The target is a DUF4177 domain-containing protein from Bacillota, and the sequence used may be just one domain of it. Its site combines β-strands, a helix with several acidic side chains, and neighbouring loops. The binder is a 123-residue nanobody.

Target sequence: MAKRYKYESFTCINYDDMMETYNQMYAEDYQLIGYRLFKSSELYQKAVLTLYPRRKGVKKDGKGARSG

Starting design: QVQLVESGGGLVQAGGSLRLSCAASGSITGHNAFGWYRQAPGKERELVAAISSNGFTAYADSVKGRFTISRDNAKNTVYLQMNSLKPEDTAVYYCNFTMYIFTGGEFEKNDYWGKGTPVTVSS

Modelled complex:
């Protein structure tokens, strides 16, 4: 398998926070292949994203998902 | 390098209010979060409120409805509005800032702490 996955890890509050981070920081250049959420404390989770580089086939005119 | 400057602690009567501030300075990148922790004498430190760079918040059950965390991303400052204070809220309150940095194929968690600001709630 010659693919180059990118793995990103960060602290987040919940799933929606994780997805907003993906949409703002990674979604333009990376497809989200999978994710894991782990409880890291009483109020925090650790997100681990599996990302794959996008091919340039579609240009987006819209904004990130934050305006949702 | 991130430096944290806390303010707003003090002595207050039960039922009163205080507002804590924590300003972060330095190079801030990526997904990050502020948290307010507290530690009373003889007790373990507990996280009471957290806010992410995306604005999502979480609160410990003991402070829900009384405490509000907010942040000003332009100033990199977090606030904790503490209303309806009780003697049980007496503690040293610590600002925490967490930032993840990707370096050379490895993630580095950078975790920064303020010196703490004491809050005393008298009955």
């Amino acid at each position: 398998m010659a693919k180059r996955y990118k793995y990103e890890s960060f602290t987040c509050i919940n799933y929606d926070d994780m997805m907003e981070t993906y949409n703002q920081m990674y979604a333009e250049d990376y497809q989200l292949i999978g994710y894991r959420l782990f409880k890291s404390s009483e109020l925090y989770q650790k997100a681990v994203l599996t990302l794959y580089p996008r091919r340039k086939g579609v240009k987006k005119d819209g904004k990130g998902a934050r305006s949702g | 390098q991130v430096q944290l400057v806390e303010s707003g602690g003090g002595l207050v009567q039960a039922g009163g209010s205080l507002r804590l501030s924590c300003a972060a300075s330095g190079s801030i990148t990526g997904h990050n979060a502020f948290g307010w922790y507290r530690q009373a004498p003889g007790k373990e430190r507990e996280l009471v409120a957290a806010i992410s760079s995306n604005g999502f918040t979480a609160y410990a059950d003991s402070v829900k409805g009384r405490f509000t965390i907010s942040r000003d991303n332009a100033k990199n400052t977090v606030y904790l509005q503490m209303n309806s204070l009780k003697p049980e809220d007496t503690a040293v309150y610590y600002c925490n800032f967490t930032m993840y940095i990707f370096t050379g194929g490895e993630f580095e968690k950078n975790d920064y702490w303020g010196k703490g600001t004491p809050v005393t709630v008298s009955s």

Every structure and outcome here reflects how a structure prediction model sees the interface; nothing is measured. Mutations always refer to the binder, and each variant is built on and compared with the best design so far, initially the starting design.

## Variant 1

Binder Asn54 in CDR2 hydrogen-bonds to target Asp17 and Thr21, while Tyr100 in CDR3 lies against target Phe10 and bonds to Thr11. What does p.Asn54Arg + p.Tyr100Trp do?

Prediction: The pair is predicted to be highly damaging, and the model cannot place the binder reliably. Both replacements are larger and may break the original hydrogen bonds, but their effects cannot be separated.

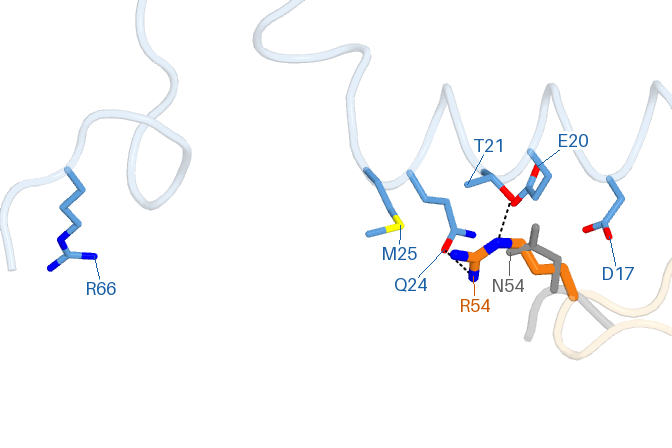
The p.Asn54Arg site, with the old side chain gray, the new one orange, and target residues including Asp17, Glu20 and Thr21 blue. Dashes in these pictures mark polar contacts in a single prediction; only those that persist from model to model count as bonds in the text.

## Variant 2

In CDR2, binder Ser53 makes no lasting contact, and Ala58 rests against target Ile13 and Leu43. How does p.Ser53Tyr + p.Ala58Val fare?

Prediction: This variant is far less likely to bind, by the model, and has no dependable pose. Valine may crowd the target, or tyrosine may disturb the binder's loop.

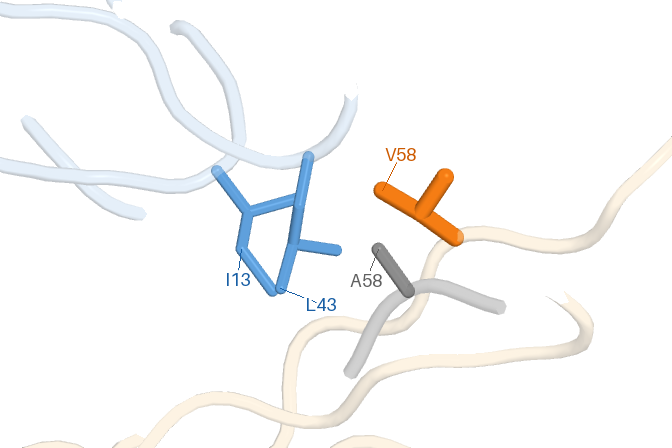
The p.Ala58Val site beside target Ile13 and Leu43.

## Variant 3

Binder Phe56 in CDR2 covers target Ile13, Asp16 and Asp17, while its neighbour Thr57 only grazes Ile13. What follows from p.Phe56Arg + p.Thr57Leu?

Prediction: A strongly deleterious effect is predicted, with no convincing complex. Arginine might seem suited to the aspartates, but its charge may be a poor substitute for a flat ring against Ile13.

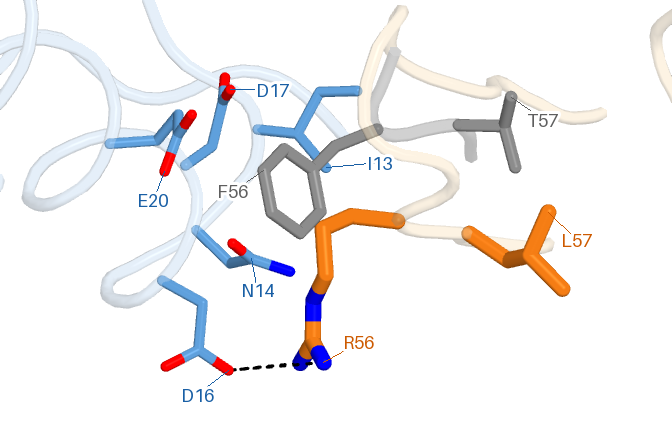
The mutations p.Phe56Arg + p.Thr57Leu near target Ile13, Asp16 and Asp17.

## Variant 4

Binder Asn54 bonds to the target helix, Tyr59 in CDR2 brushes target Leu43, and Phe107 in CDR3 meets target Glu8 and Ser9. What is expected of p.Asn54Ser + p.Tyr59Gly + p.Phe107Tyr?

Prediction: By the model, binding becomes much less likely, and the binder's position is uncertain. Serine may be too short to replace asparagine's bonds, and glycine may loosen CDR2.

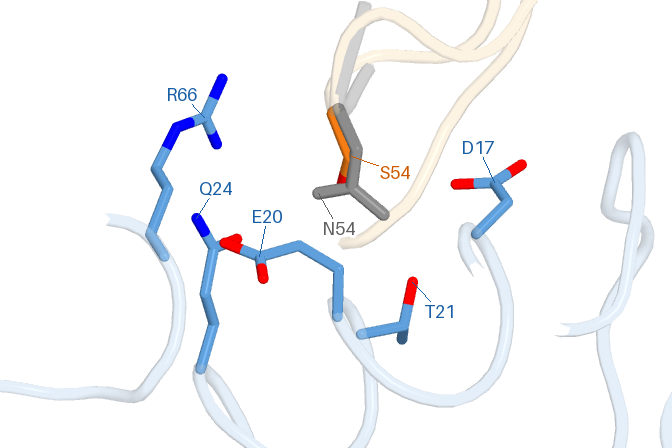
The p.Asn54Ser site near target Asp17 and Thr21, with the variant laid onto the earlier design's pose.

## Variant 5

Binder Ser52 in CDR2 hydrogen-bonds to target Asp17, and Tyr59 skims target Leu43. What happens with p.Ser52Val + p.Tyr59Arg?

Prediction: The combination is predicted to be severely damaging, leaving no trustworthy pose. Valine has no hydroxyl to offer the aspartate, a plausible cause, though arginine may contribute.

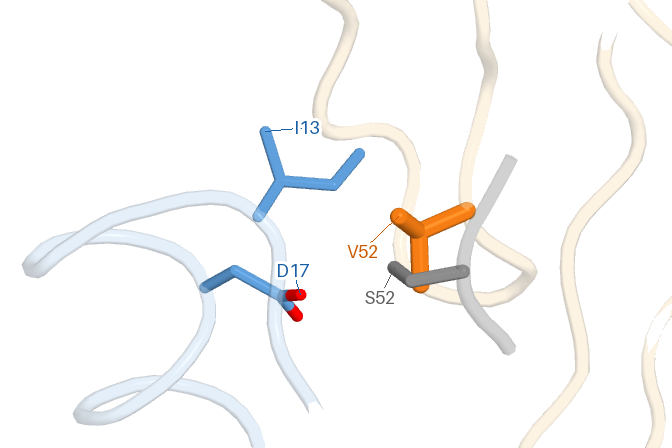
The p.Ser52Val site beside target Ile13 and Asp17.

## Variant 6

Binder Gly30 in CDR1 and Phe102 in CDR3 scarcely reach target Met25 and Glu8, respectively. What does p.Gly30Thr + p.Phe102Trp do?

Prediction: It is predicted to be strongly beneficial, and both mutations are carried forward. Their own contacts do not explain why: Thr30 only grazes Met25, and Trp102 has no steady partner.

Elsewhere, binder Asn32 now meets target Phe10, and both Asn32 and the backbone of binder Ala33 bond to target Thr11. Some contacts disappear, including the bonds from binder His31 to target Thr21 and from binder Tyr100 to Thr11. The benefit may come indirectly, from CDR1 settling differently along the strand.

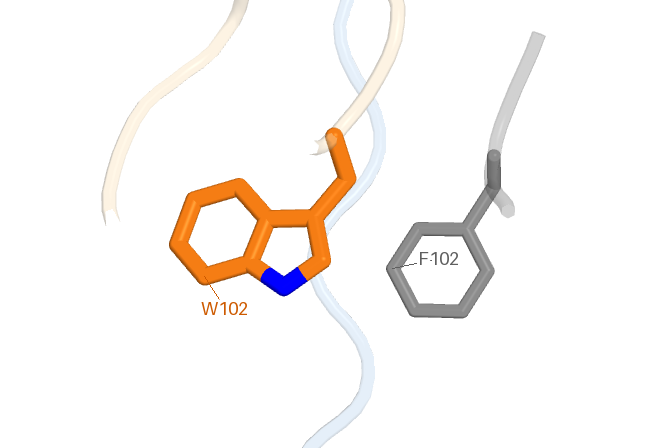
The p.Phe102Trp site, with the old binder laid onto the new pose and no target residue close enough to draw.

## Variant 7

Binder Asn32 in CDR1 touches target Phe10 and bonds to the Thr11 backbone, while Phe56 covers target Ile13, Asp16 and Asp17. How does p.Asn32His + p.Phe56Lys compare?

Prediction: The model rates it far less likely to bind and finds no reliable arrangement. As in variant 3, a flexible, positive side chain may fail to replace the ring, although a second mutation again clouds the cause.

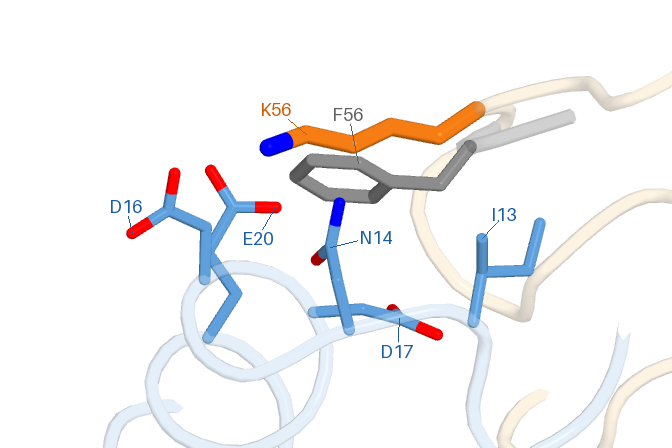
The p.Phe56Lys site near target Ile13, Asp16 and Asp17.

## Variant 8

Binder Asn32 bonds to the target strand at Thr11, and Asn54 to the target helix at Asp17 and Thr21. What about p.Asn32Leu + p.Asn54His?

Prediction: These mutations are predicted to be highly deleterious. Leu32 loses steady contact, and His54 reaches target Glu20, Thr21 and Gln24 but no longer bonds to Asp17. Several contacts with target Thr11 also vanish, and new backbone bonds to target Tyr44 apparently do not compensate.

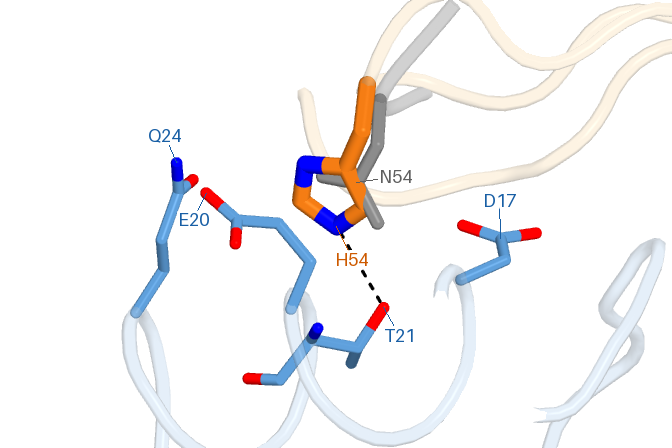
The p.Asn54His site among target Asp17, Glu20, Thr21 and Gln24.

## Variant 9

Binder Ala33 in CDR1 bonds to target Thr11 through its backbone. What is the effect of p.Ala33Leu?

Prediction: This mutation is predicted to be advantageous and joins the best design so far. Leu33 nestles against target Thr11, Cys12, Ile13 and Tyr44, probably filling a largely nonpolar space that alanine leaves open. Binder Asn32 gives up its strand contacts, while Tyr100 gains a bond to the target Thr11 backbone and Asn54 one to target Gln24.

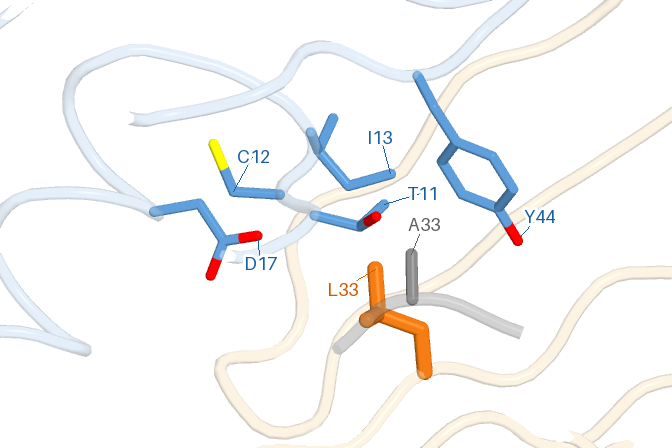
The p.Ala33Leu site among target Thr11, Cys12, Ile13 and Tyr44.

## Variant 10

Binder Thr30 and CDR3 residue Gly105 lightly brush target Gln24 and Lys6, respectively, and Phe56 still covers target Ile13, Asp16 and Asp17. What comes of p.Thr30Trp + p.Phe56His + p.Gly105Ala?

Prediction: The set is predicted to be damaging. Trp30 and Ala105 find no steady partners, while His56 keeps the ring's contacts and bonds to target Glu20. Its greater polarity may suit Ile13 less well, but binder Tyr100 also leaves target Phe10, so the cause is uncertain.

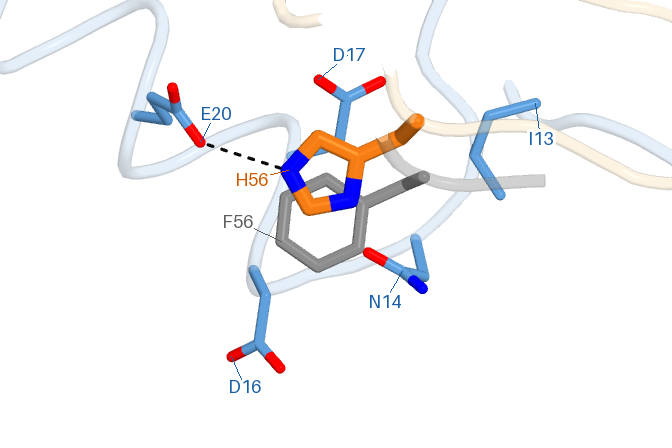
The p.Phe56His site near target Ile13, Asp16, Asp17 and Glu20.

## Variant 11

Binder Phe107 now lies against target Met25 and Tyr26. What does p.Phe107Leu change?

Prediction: The swap is predicted to be neutral and is not kept. Leu107 touches target Glu8 instead, suggesting that the ring's contacts with the helix are dispensable.

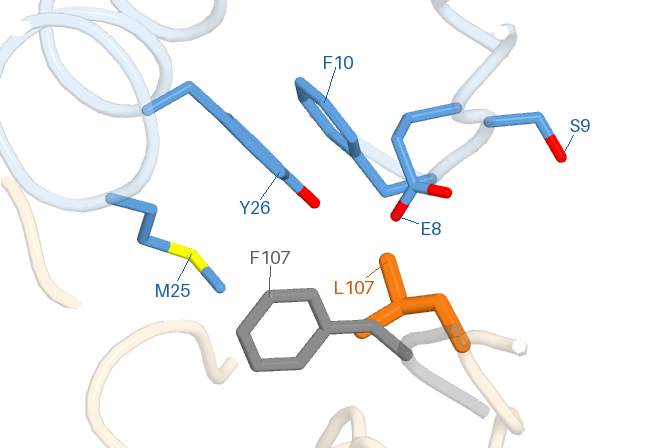
The p.Phe107Leu site near target Glu8, Phe10, Met25 and Tyr26.

## Variant 12

Binder His31 in CDR1 sits against target Phe10, Thr21 and Met25, bonding to Thr21 and the Thr11 backbone. Binder Trp102 grazes target Lys6, and Phe107 meets target Met25 and Tyr26. How does p.His31Ile + p.Trp102Tyr + p.Phe107Leu fare?

Prediction: This variant is more likely to bind, by the model, and all three mutations are carried forward. Ile31 keeps histidine's packing without its hydrogen bonds, Tyr102 bonds to target Glu8 and Tyr26, and Leu107 touches target Glu8 and Phe10. A nonpolar side chain may better suit the patch around Phe10 and Met25, though this variant cannot assign the credit.

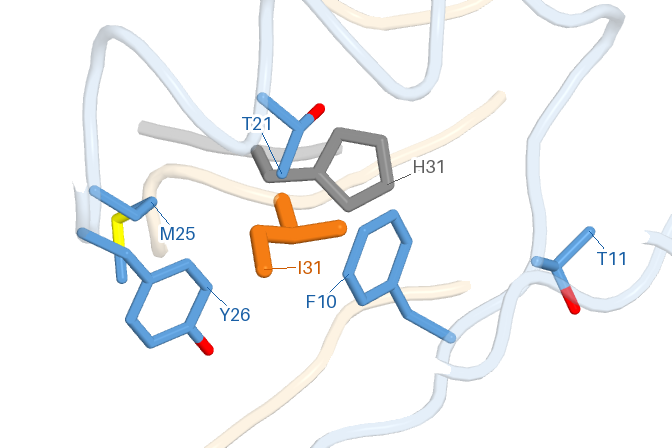
The p.His31Ile site among target Phe10, Thr21 and Met25.

## Variant 13

In CDR2, binder Ala50 rests against target Tyr44, and Ser52 bonds to target Asp17. What follows from p.Ala50Tyr + p.Ser52Val?

Prediction: A severely deleterious effect is predicted, and no credible pose emerges. Tyrosine may be too large beside Tyr44, and valine removes the hydroxyl, as in variant 5.

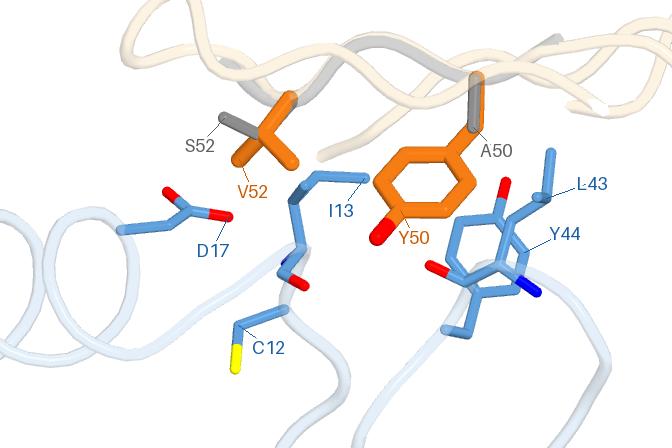
The mutations p.Ala50Tyr + p.Ser52Val near target Asp17 and Tyr44, with the variant laid onto the earlier design's pose.

## Variant 14

Binder Phe56 spans target Ile13, Asp16 and Asp17. Binder Tyr100 lies along target Phe10 and Thr11, bonding to the latter's backbone and side chain. What is expected of p.Phe56Ser + p.Tyr100Ile?

Prediction: Binding is much less likely, by the model. Ser56 keeps target Ile13 and bonds to Asn14, while Ile100 retains only target Phe10. Losing two broad rings and the bonds to Thr11 probably outweighs the new bond.

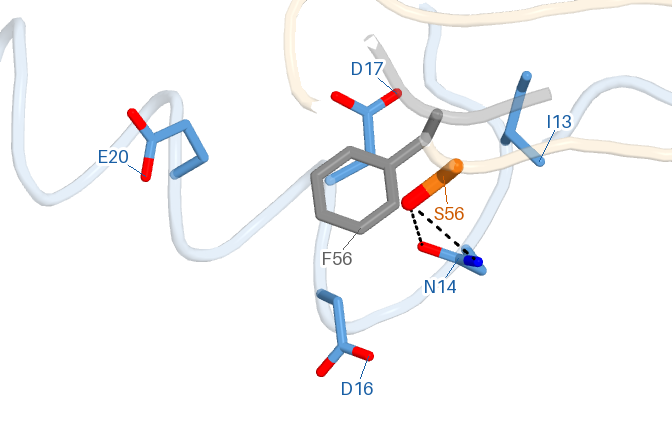
The p.Phe56Ser site near target Ile13, Asn14, Asp16 and Asp17.

## Variant 15

Binder Tyr102 hydrogen-bonds to target Glu8 and Tyr26. What does p.Tyr102Ser do?

Prediction: Serine is predicted to be tolerated, with no clear change, so Tyr102 stays. Ser102 has no lasting contact, while the backbone of binder Gly105 gains a bond to target Lys6. Either tyrosine's bonds add little or the new bond offsets their loss.

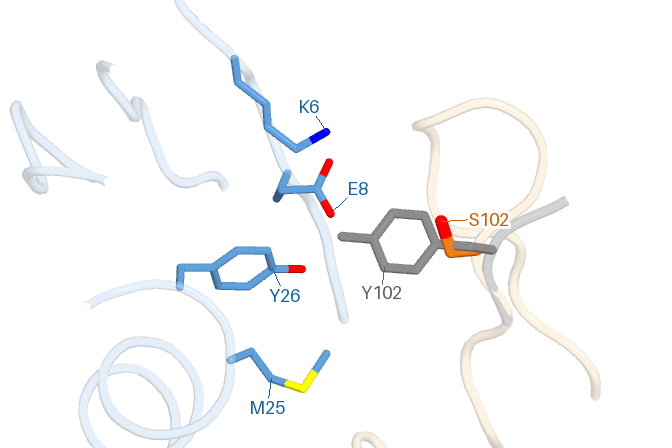
The p.Tyr102Ser site near target Lys6, Glu8 and Tyr26.

## Variant 16

Binder Thr30 now touches target Met25, Asn54 bonds to target Asp17, Thr21 and Gln24, and Phe56 covers target Ile13, Asp16 and Asp17. What happens with p.Thr30Lys + p.Asn54Arg + p.Phe56Ser?

Prediction: Together they are predicted to be very damaging. Lys30 hardly reaches target Gln24, Arg54 forms a salt bridge with target Asp16, and Ser56 bonds to target Asn14 and Asp17. These polar gains seem unable to replace asparagine's network and phenylalanine's packing.

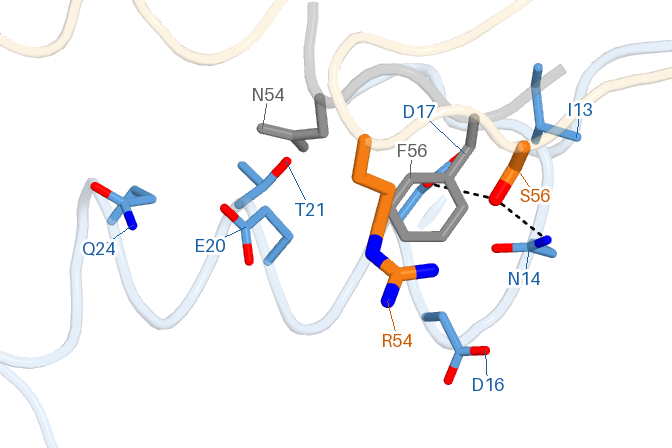
The mutations p.Asn54Arg + p.Phe56Ser near target Asn14, Asp16, Asp17 and Glu20.

## Variant 17

Binder Ile31 meets target Phe10, Thr21 and Met25, Ala58 meets target Ile13 and Leu43, and Tyr100 bonds to target Thr11. How does p.Ile31Val + p.Ala58Tyr + p.Tyr100Phe compare?

Prediction: It is predicted to be strongly deleterious. Val31 trades target Thr21 for Thr11, and Tyr58 has no steady contact. Phe100 reaches target Tyr44 and Lys46 but lacks the hydroxyl for bonding to Thr11. That loss, or the bulk at binder position 58, may shift the interface.

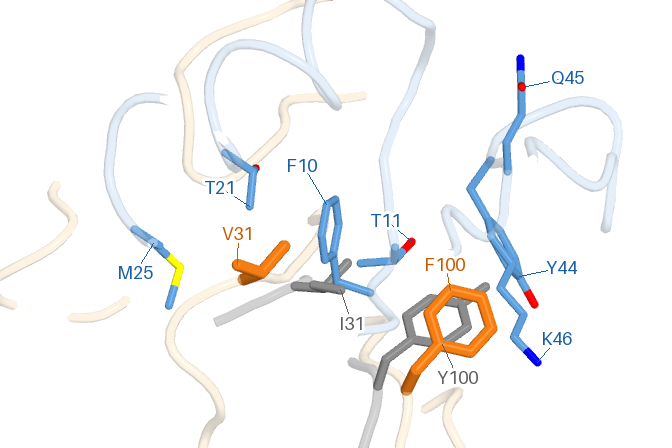
The mutations p.Ile31Val + p.Tyr100Phe near target Phe10, Thr11, Met25 and Tyr44, with the old binder laid onto the new pose.

## Variant 18

Binder Leu33 contacts target Thr11, Cys12, Ile13 and Tyr44, Ile51 in CDR2 has no steady partner, and Tyr102 bonds to target Glu8 and Tyr26. What comes of p.Leu33Asn + p.Ile51Ser + p.Tyr102Ile?

Prediction: The model finds this variant less likely to bind. Asn33 bonds to the target Thr11 backbone and keeps Tyr44, but loses Cys12 and Ile13. Ser51 grazes target Ile13, and Ile102 touches target Met25. Reduced nonpolar packing at binder position 33 is a plausible cause, consistent with variant 9.

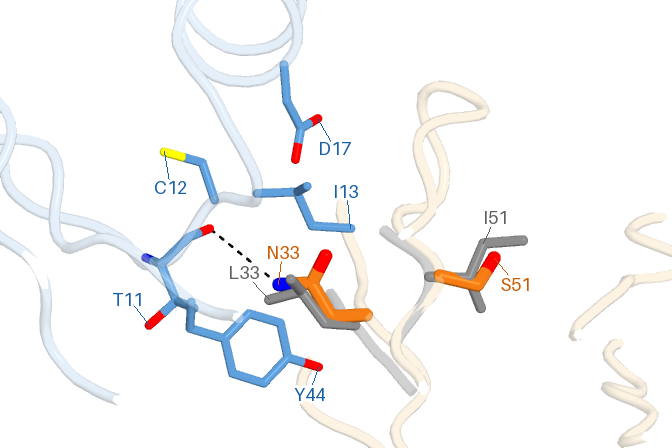
The mutations p.Leu33Asn + p.Ile51Ser near target Thr11, Cys12, Ile13 and Tyr44.

## What the target asks of a binder

The overall best is variant 12, which the model rates far more likely to bind than the starting design, with a confidently predicted interface. It carries p.Gly30Thr + p.His31Ile + p.Ala33Leu + p.Phe102Tyr + p.Phe107Leu.

Final design: QVQLVESGGGLVQAGGSLRLSCAASGSITTINLFGWYRQAPGKERELVAAISSNGFTAYADSVKGRFTISRDNAKNTVYLQMNSLKPEDTAVYYCNFTMYIYTGGELEKNDYWGKGTPVTVSS

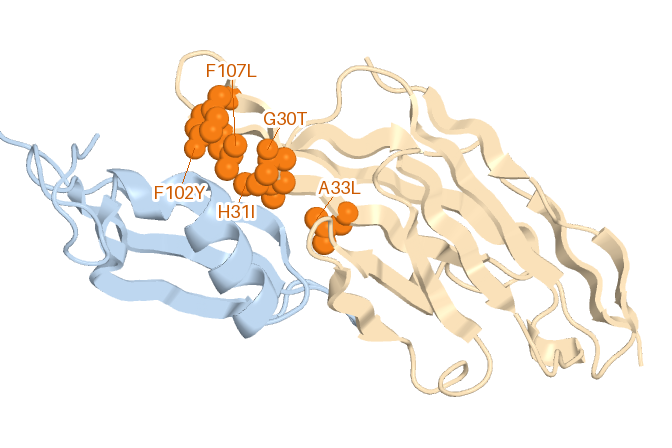
The whole final complex, with the target pale blue, the binder pale orange, and side chains that differ from the start as orange spheres.

The predictions favor nonpolar side chains at two CDR1 positions. Leu33, between target Ile13 and Tyr44, has the clearest support because it helps as a lone mutation. Ile31, against target Phe10 and Met25, is supported only as part of a group, as is nearby Thr30.

They also favor keeping the original CDR2 pattern: short polar Ser52 and Asn54 bonding to target Asp17, aromatic Phe56 over target Ile13, and small Ala50 and Ala58 beside target Tyr44 and Leu43. Framework Leu47 touches that same target loop but is untested. In CDR3, Tyr100 offers a ring to target Phe10 and a hydroxyl to Thr11, whereas binder positions 102 and 107 accept some variation.

The predictions disfavor positive charges at binder positions 54 and 56 despite the acidic helix, extra bulk at 50 and 58, and loss of the hydroxyls at 52 and 100. These warnings come from combined mutations, so each remains an inference about the individual position.